# Editing a minibinder against a blue copper domain

The target was a blue (type 1) copper domain-containing protein from Myxococcota, possibly just one domain of it. The site lay among its surface loops, and the binder was a helical miniprotein of 70 residues.

Target sequence: MRLPLALSVLLATTACGGDDGGGTAVDAPSSTVARVQCGGATIAGTVTAPGFAFTPMATTISVGQVVQFMMPATHNAISDEGLFTADFNATVCYRFDAARTYPFHCGPHGFTGTIVVQ

Starting binder: SALRYIERNLRDDPFMLAEFLDMHDHLRQLLRAGQREEAEEYVRNDREAMRGFAPRHIRIFEEFVRRVFQ

Predicted starting complex, target first:
Amino acid sequence: MRLPLALSVLLATTACGGDDGGGTAVDAPSSTVARVQCGGATIAGTVTAPGFAFTPMATTISVGQVVQFMMPATHNAISDEGLFTADFNATVCYRFDAARTYPFHCGPHGFTGTIVVQ
Amino acid sequence: SALRYIERNLRDDPFMLAEFLDMHDHLRQLLRAGQREEAEEYVRNDREAMRGFAPRHIRIFEEFVRRVFQ
């Protein structure tokens, strides 16, 4: 490889992410669902999982709004389509940029919920 | 009371007791806020999720619910 290209330390494509998805596209957020920091976000809905059910079972928001998932130690939330996750004992936030319904479930227990974007 | 009932009947199953205690706290919050329809929907969702649980746990759930809504 010529020196100029080597110096394209752009190598660089590795530097594309200042986020934790940084050096590769493997962890890039979907163009329709984006992980966001909960601090500083306006939360349009909050999903919890007391007992054996998501609360609320369906969360209705507008396009571009943010949902906060607050999961207990015993349950997670897994997008049926692989678009988002909220791990056990985690609080995470996602912005939903397309008008559609996003189904999700608890991995160990199978109970379901939806984010309804309209 | 519903709380003493589940503590008495689930003391041999700490995992299940912890889930029922969480369920109790949530139902109490909803009912205290006057959100009876939401509490009833929550119970239906839990009942559905518990299909296939041991019959003993289903019986405890139904009696627990009866006591909560007393």

All structures and effects described here came from computational prediction, so real binding may differ. A script chose the edits, and each step was compared with the current lead, the best design up to that point. The starting binder had no reliable placement on the target.

## Step 1: Y42L

The binder's Y42, on helix 3, had no contacts that could be trusted. Predicted binding after Y42L was reduced. Leucine gave up the ring and hydroxyl, but the complex remained too uncertain to say whether that was the cause.

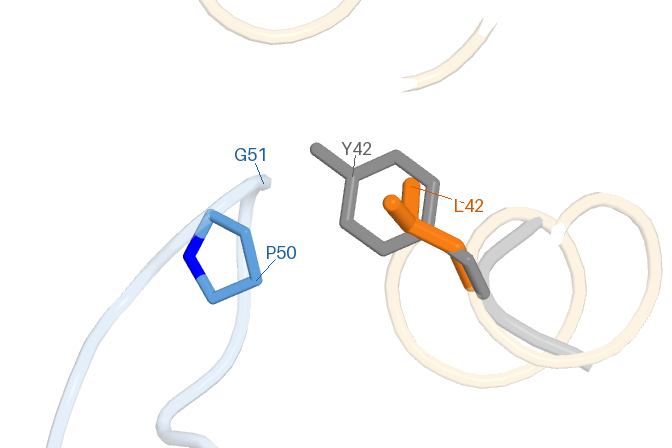
Y42L near target P50 and G51, with the old binder laid onto the new pose; the old side chain is gray, the new one orange and target residues blue. Only one of the repeated predictions is pictured each time, with dashes for its possible hydrogen bonds; the text follows the consensus of the predictions, so the two can differ.

## Step 2: D22Y

On the binder's helix 2, D22 likewise had no known partner. The D22Y variant was predicted to bind worse. Trading a small acid for a large aromatic left the placement unresolved.

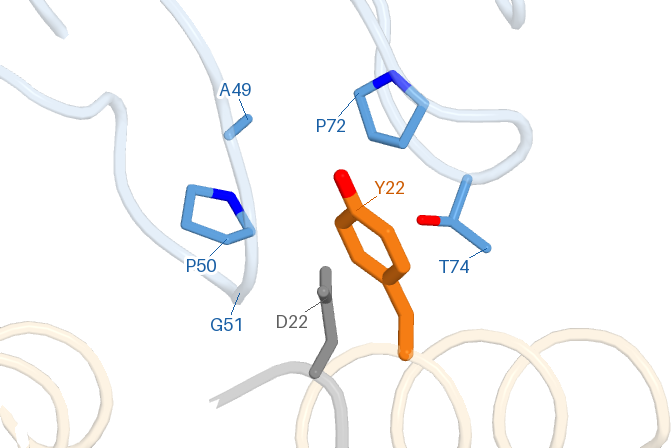
D22Y with target P50, G51, P72 and T74.

## Step 3: E19R

This edit reversed the charge of binder E19, another helix 2 residue without assignable contacts. For E19R, modelled binding deteriorated. The site may have disfavored a long, positive side chain, though no dependable structure backed that up.

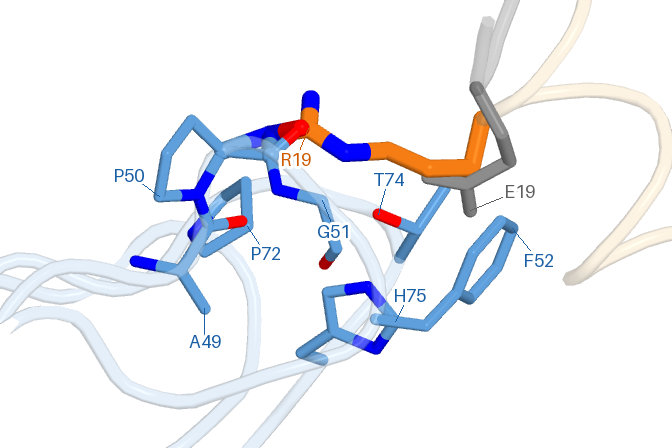
E19R with target F52, T74 and H75.

## Step 4: H26L

The contacts of binder H26, farther along helix 2, were also unknown. The H26L variant's predicted affinity sank below the current lead's. Leucine cannot hydrogen bond as histidine can, but the binder's position was too unclear to identify a lost bond.

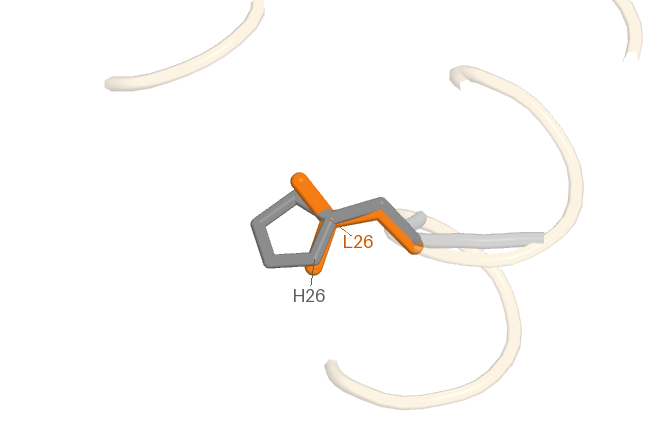
H26L, with the old binder laid onto the new pose and no target residue close enough to draw.

## Step 5: N45Q/F53Y

These edits lengthened the binder's N45 on helix 3 and added a hydroxyl to its F53 in the following loop, neither of which had an established partner. Computed binding was weaker. The complex stayed uncertain, and either edit could have been responsible.

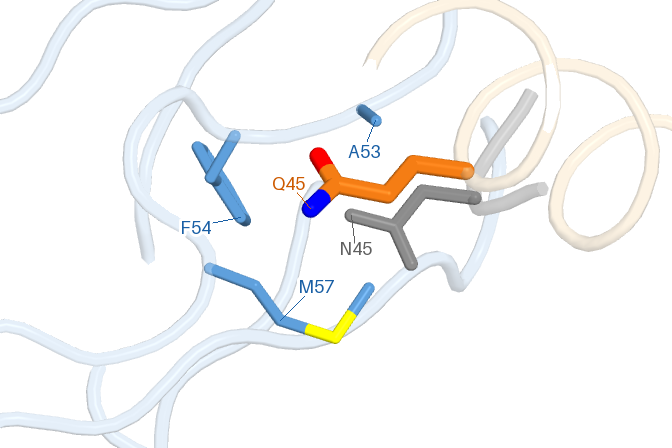
N45Q with target A53, F54 and M57.

## Step 6: E19D/Y42F

Here binder E19 was shortened and Y42 lost its hydroxyl, with the contacts of both still undefined. With this pair in place, the binder was expected to bind about the same. It still found no convincing position, so the starting design remained the current lead.

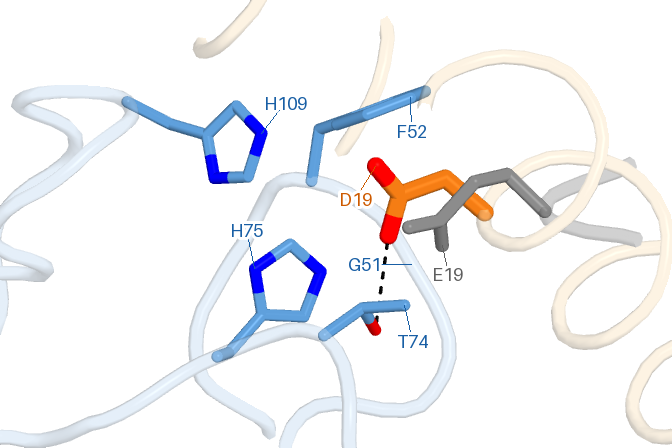
E19D with target G51, F52, T74, H75 and H109.

## Step 7: A18Q

Binder A18, on helix 2, had no identifiable contacts either. Predicted binding after A18Q was greatly improved, and the variant became the current lead. The binder now had a credible placement, yet Q18 made no consistent contact with the target. The contacts did not explain the gain, which may have been an indirect effect on the helix.

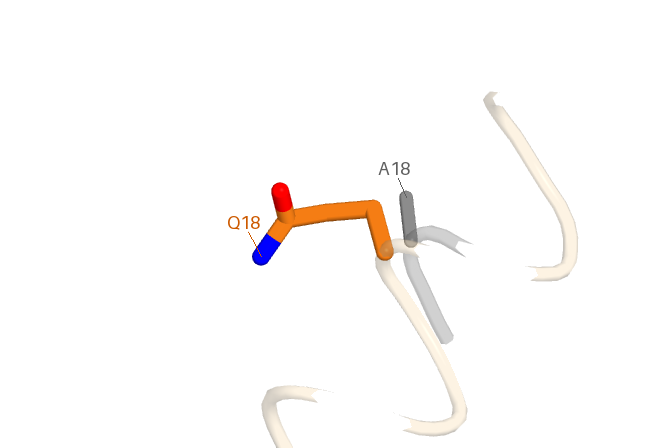
A18Q, with no target residue close enough to draw.

## Step 8: D46Q

In the current lead, D46 on helix 3 lay against target F52 and hydrogen bonded to its backbone. The D46Q variant was predicted to bind about as well, and was not kept.

Glutamine preserved those interactions, touched target G51 and added a hydrogen bond to the backbone of target P50. Elsewhere, binder H26 lost a hydrogen bond to target T55, while binder Y42 and A49 lost contact with target A53 and F111, respectively. The gains and losses may have cancelled.

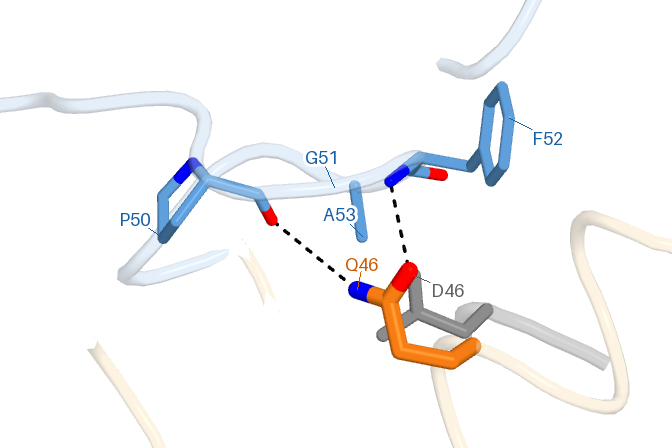
D46Q with target P50, G51, F52 and A53.

## Step 9: M23Y

The binder's M23, on helix 2, rested against target G51 and F52. For M23Y, modelled binding deteriorated sharply, and the binder no longer had a reliable placement. Flexible methionine can mold itself to a loop, whereas the rigid tyrosine ring probably did not fit.

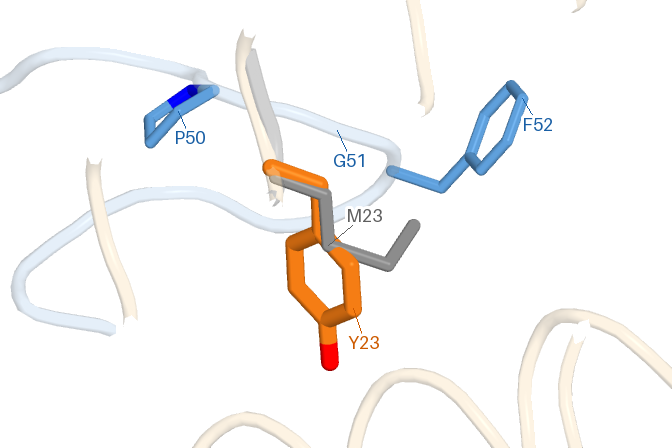
M23Y with target P50, G51 and F52, the variant laid onto the earlier design's pose.

## Step 10: D46N

This edit put an amide on binder D46, which touched target F52 and hydrogen bonded to its backbone. The variant's predicted affinity rose far above the current lead's, and D46N was carried forward alongside A18Q.

Asparagine made the same contacts, so they alone did not explain the jump. A neutral amide is easier to bury than a charged carboxylate and can donate hydrogen bonds to backbone carbonyls. Since glutamine had only matched aspartate, the shorter length probably mattered too.

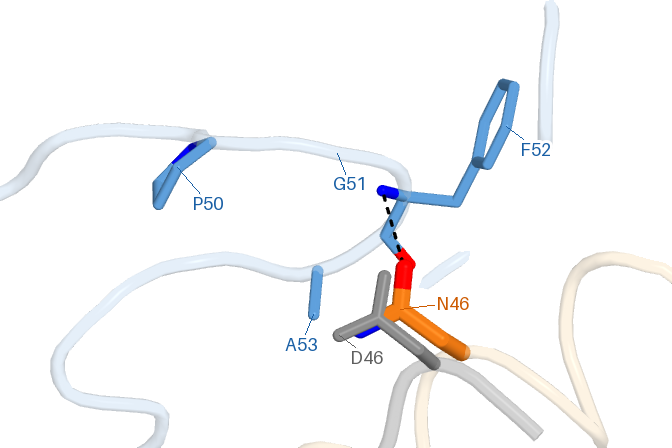
D46N with target P50, G51, F52 and A53.

## Step 11: N46D/F53G

Binder N46 and F53 both touched target F52, with N46 also bonding to its backbone. Computed binding after N46D/F53G was much weaker, and the placement became unreliable. Restoring aspartate undid the previous gain, while glycine removed an aromatic contact and probably loosened the loop. Both likely contributed, in unknown shares.

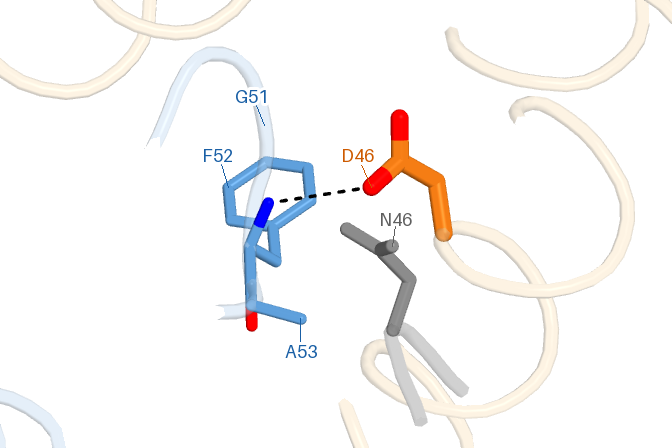
N46D with target G51, F52 and A53.

## Step 12: E19L

Binder E19 now sat against target F52 and T74 and hydrogen bonded to T74 and H75. With E19L in place, the binder was expected to bind far worse. Leucine still touched F52 and T74 but made neither hydrogen bond, suggesting that the polar tip of glutamate was what counted.

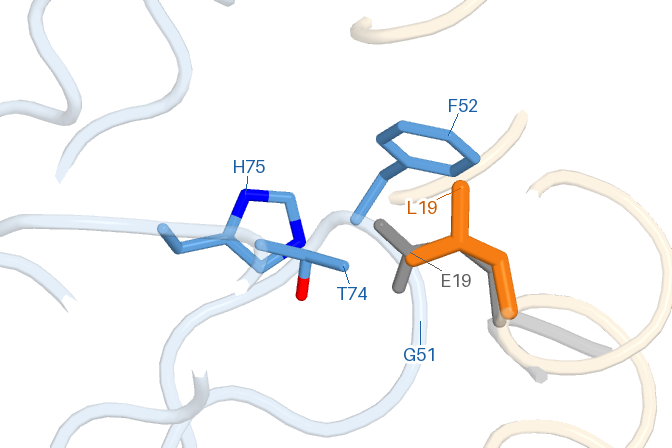
E19L with target G51, F52, T74 and H75.

## Step 13: E19F/N45F

Phenylalanine replaced both binder E19, the hydrogen bond partner of target T74 and H75, and binder N45, which only grazed target F52, A53 and M57. Predicted binding was greatly reduced.

F19 touched target F52, T74 and H75, and F45 leaned on M57, but the hydrogen bonds from position 19 were gone. That echoed E19L, although N45F may have done its own damage.

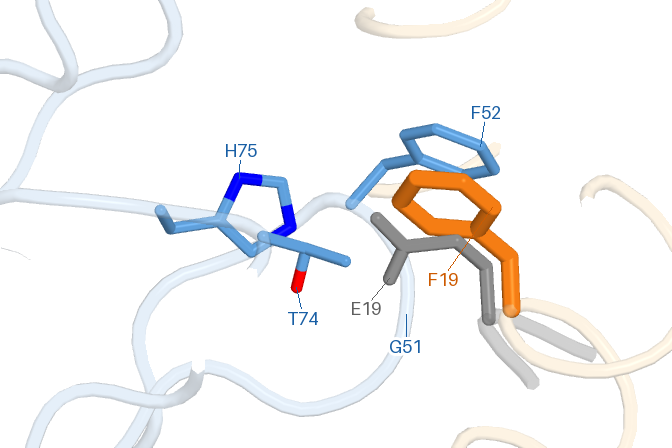
E19F with target G51, F52, T74 and H75.

## Step 14: F53V

The binder's loop residue F53 lay against the target's F52. The F53V variant was predicted to bind much worse. Valine had no lasting contact with the target, probably because it was too short to reach the ring. This single edit supported the idea that F53G had also been costly.

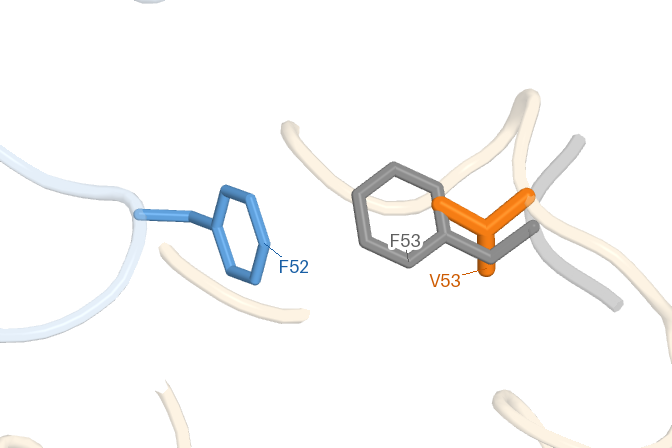
F53V with target F52.

## Step 15: D22A/N46R

Binder D22 touched target P50, while binder N46 held the backbone of target F52. For D22A/N46R, modelled binding fell steeply, and the binder lost its defined position. Long, charged arginine seemed a poor fit where a compact amide had worked, but the loss of D22 could not be separated from it.

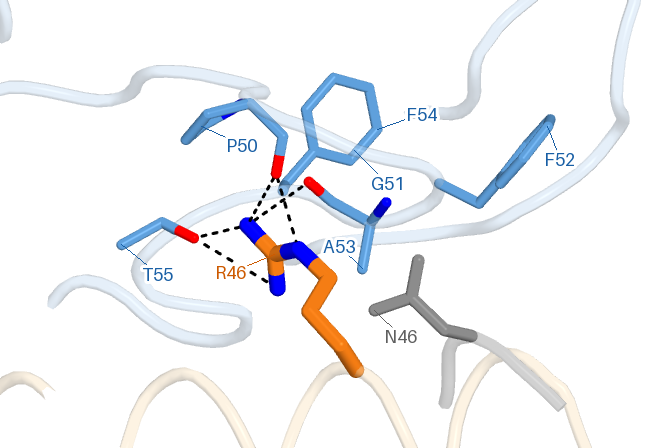
N46R with the target loop from P50 to T55.

## Step 16: F15E/Y42V

Binder F15, on helix 2, had no regular contact with the target, while Y42 touched target P50 and hydrogen bonded to its backbone. The F15E/Y42V variant's predicted affinity rose above the current lead's, and both edits were kept.

E15 stayed clear of the target. V42 gave up the hydrogen bond but nestled against target P50 and T55. Binder F20, M23 and H26 gained contacts with target F52, P50 and T48, respectively. Binder D22 lost P50, N46 lost its packing against F52, and A49 lost F111.

Valine may have let the helices settle differently, and glutamate may have better suited a position outside the interface. Neither edit was tested alone, and Y42L had fared worse in the starting design, so shrinking position 42 was no general rule.

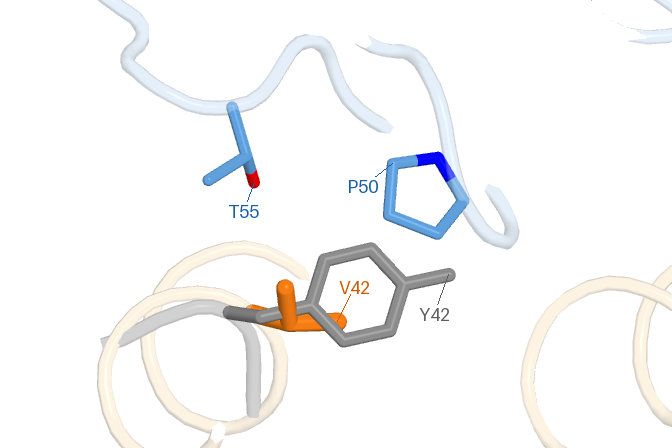
Y42V with target P50 and T55, the old binder laid onto the new pose.

## The resulting design

The best design carried F15E/A18Q/Y42V/D46N. It was predicted to bind far better than the start, with a confidently modelled interface.

Final binder: SALRYIERNLRDDPEMLQEFLDMHDHLRQLLRAGQREEAEEVVRNNREAMRGFAPRHIRIFEEFVRRVFQ

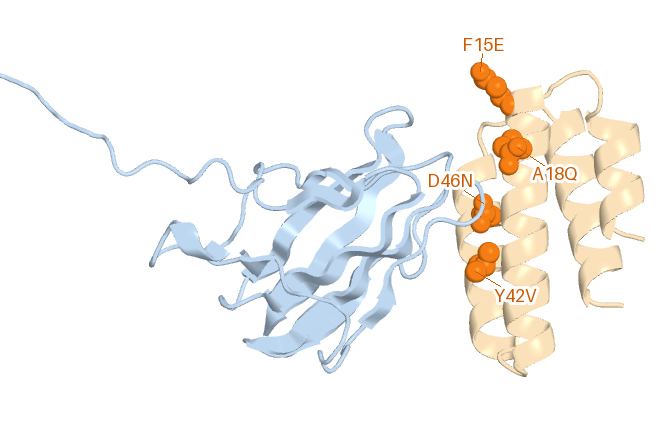
The whole final complex, with the target pale blue, the binder pale orange and side chains that differ from the start as orange spheres.

## What this target wants from a binder

The predictions favored a nonpolar cradle around target F52, formed by binder M16, F20, M23, A49, M50 and F53, with E19 alongside. Flexible methionine suited position 23, and position 53 appeared to need an aromatic ring's reach. At the edges, binder H26 met target T48 and P50, V42 met P50 and T55, and E41 met T55 and P56.

They also favored polar anchors. Binder E19 hydrogen bonded to target T74 and H75, and the short, neutral N46 bonded to the backbone of P50 and F52. Binder N45 bonded to T55 and the backbone of F54 while touching M57. Outside the interface, glutamine was preferred to alanine at position 18.

The predictions argued against nonpolar or positive residues at binder position 19, tyrosine at 23, charge at 46 and small side chains at 53.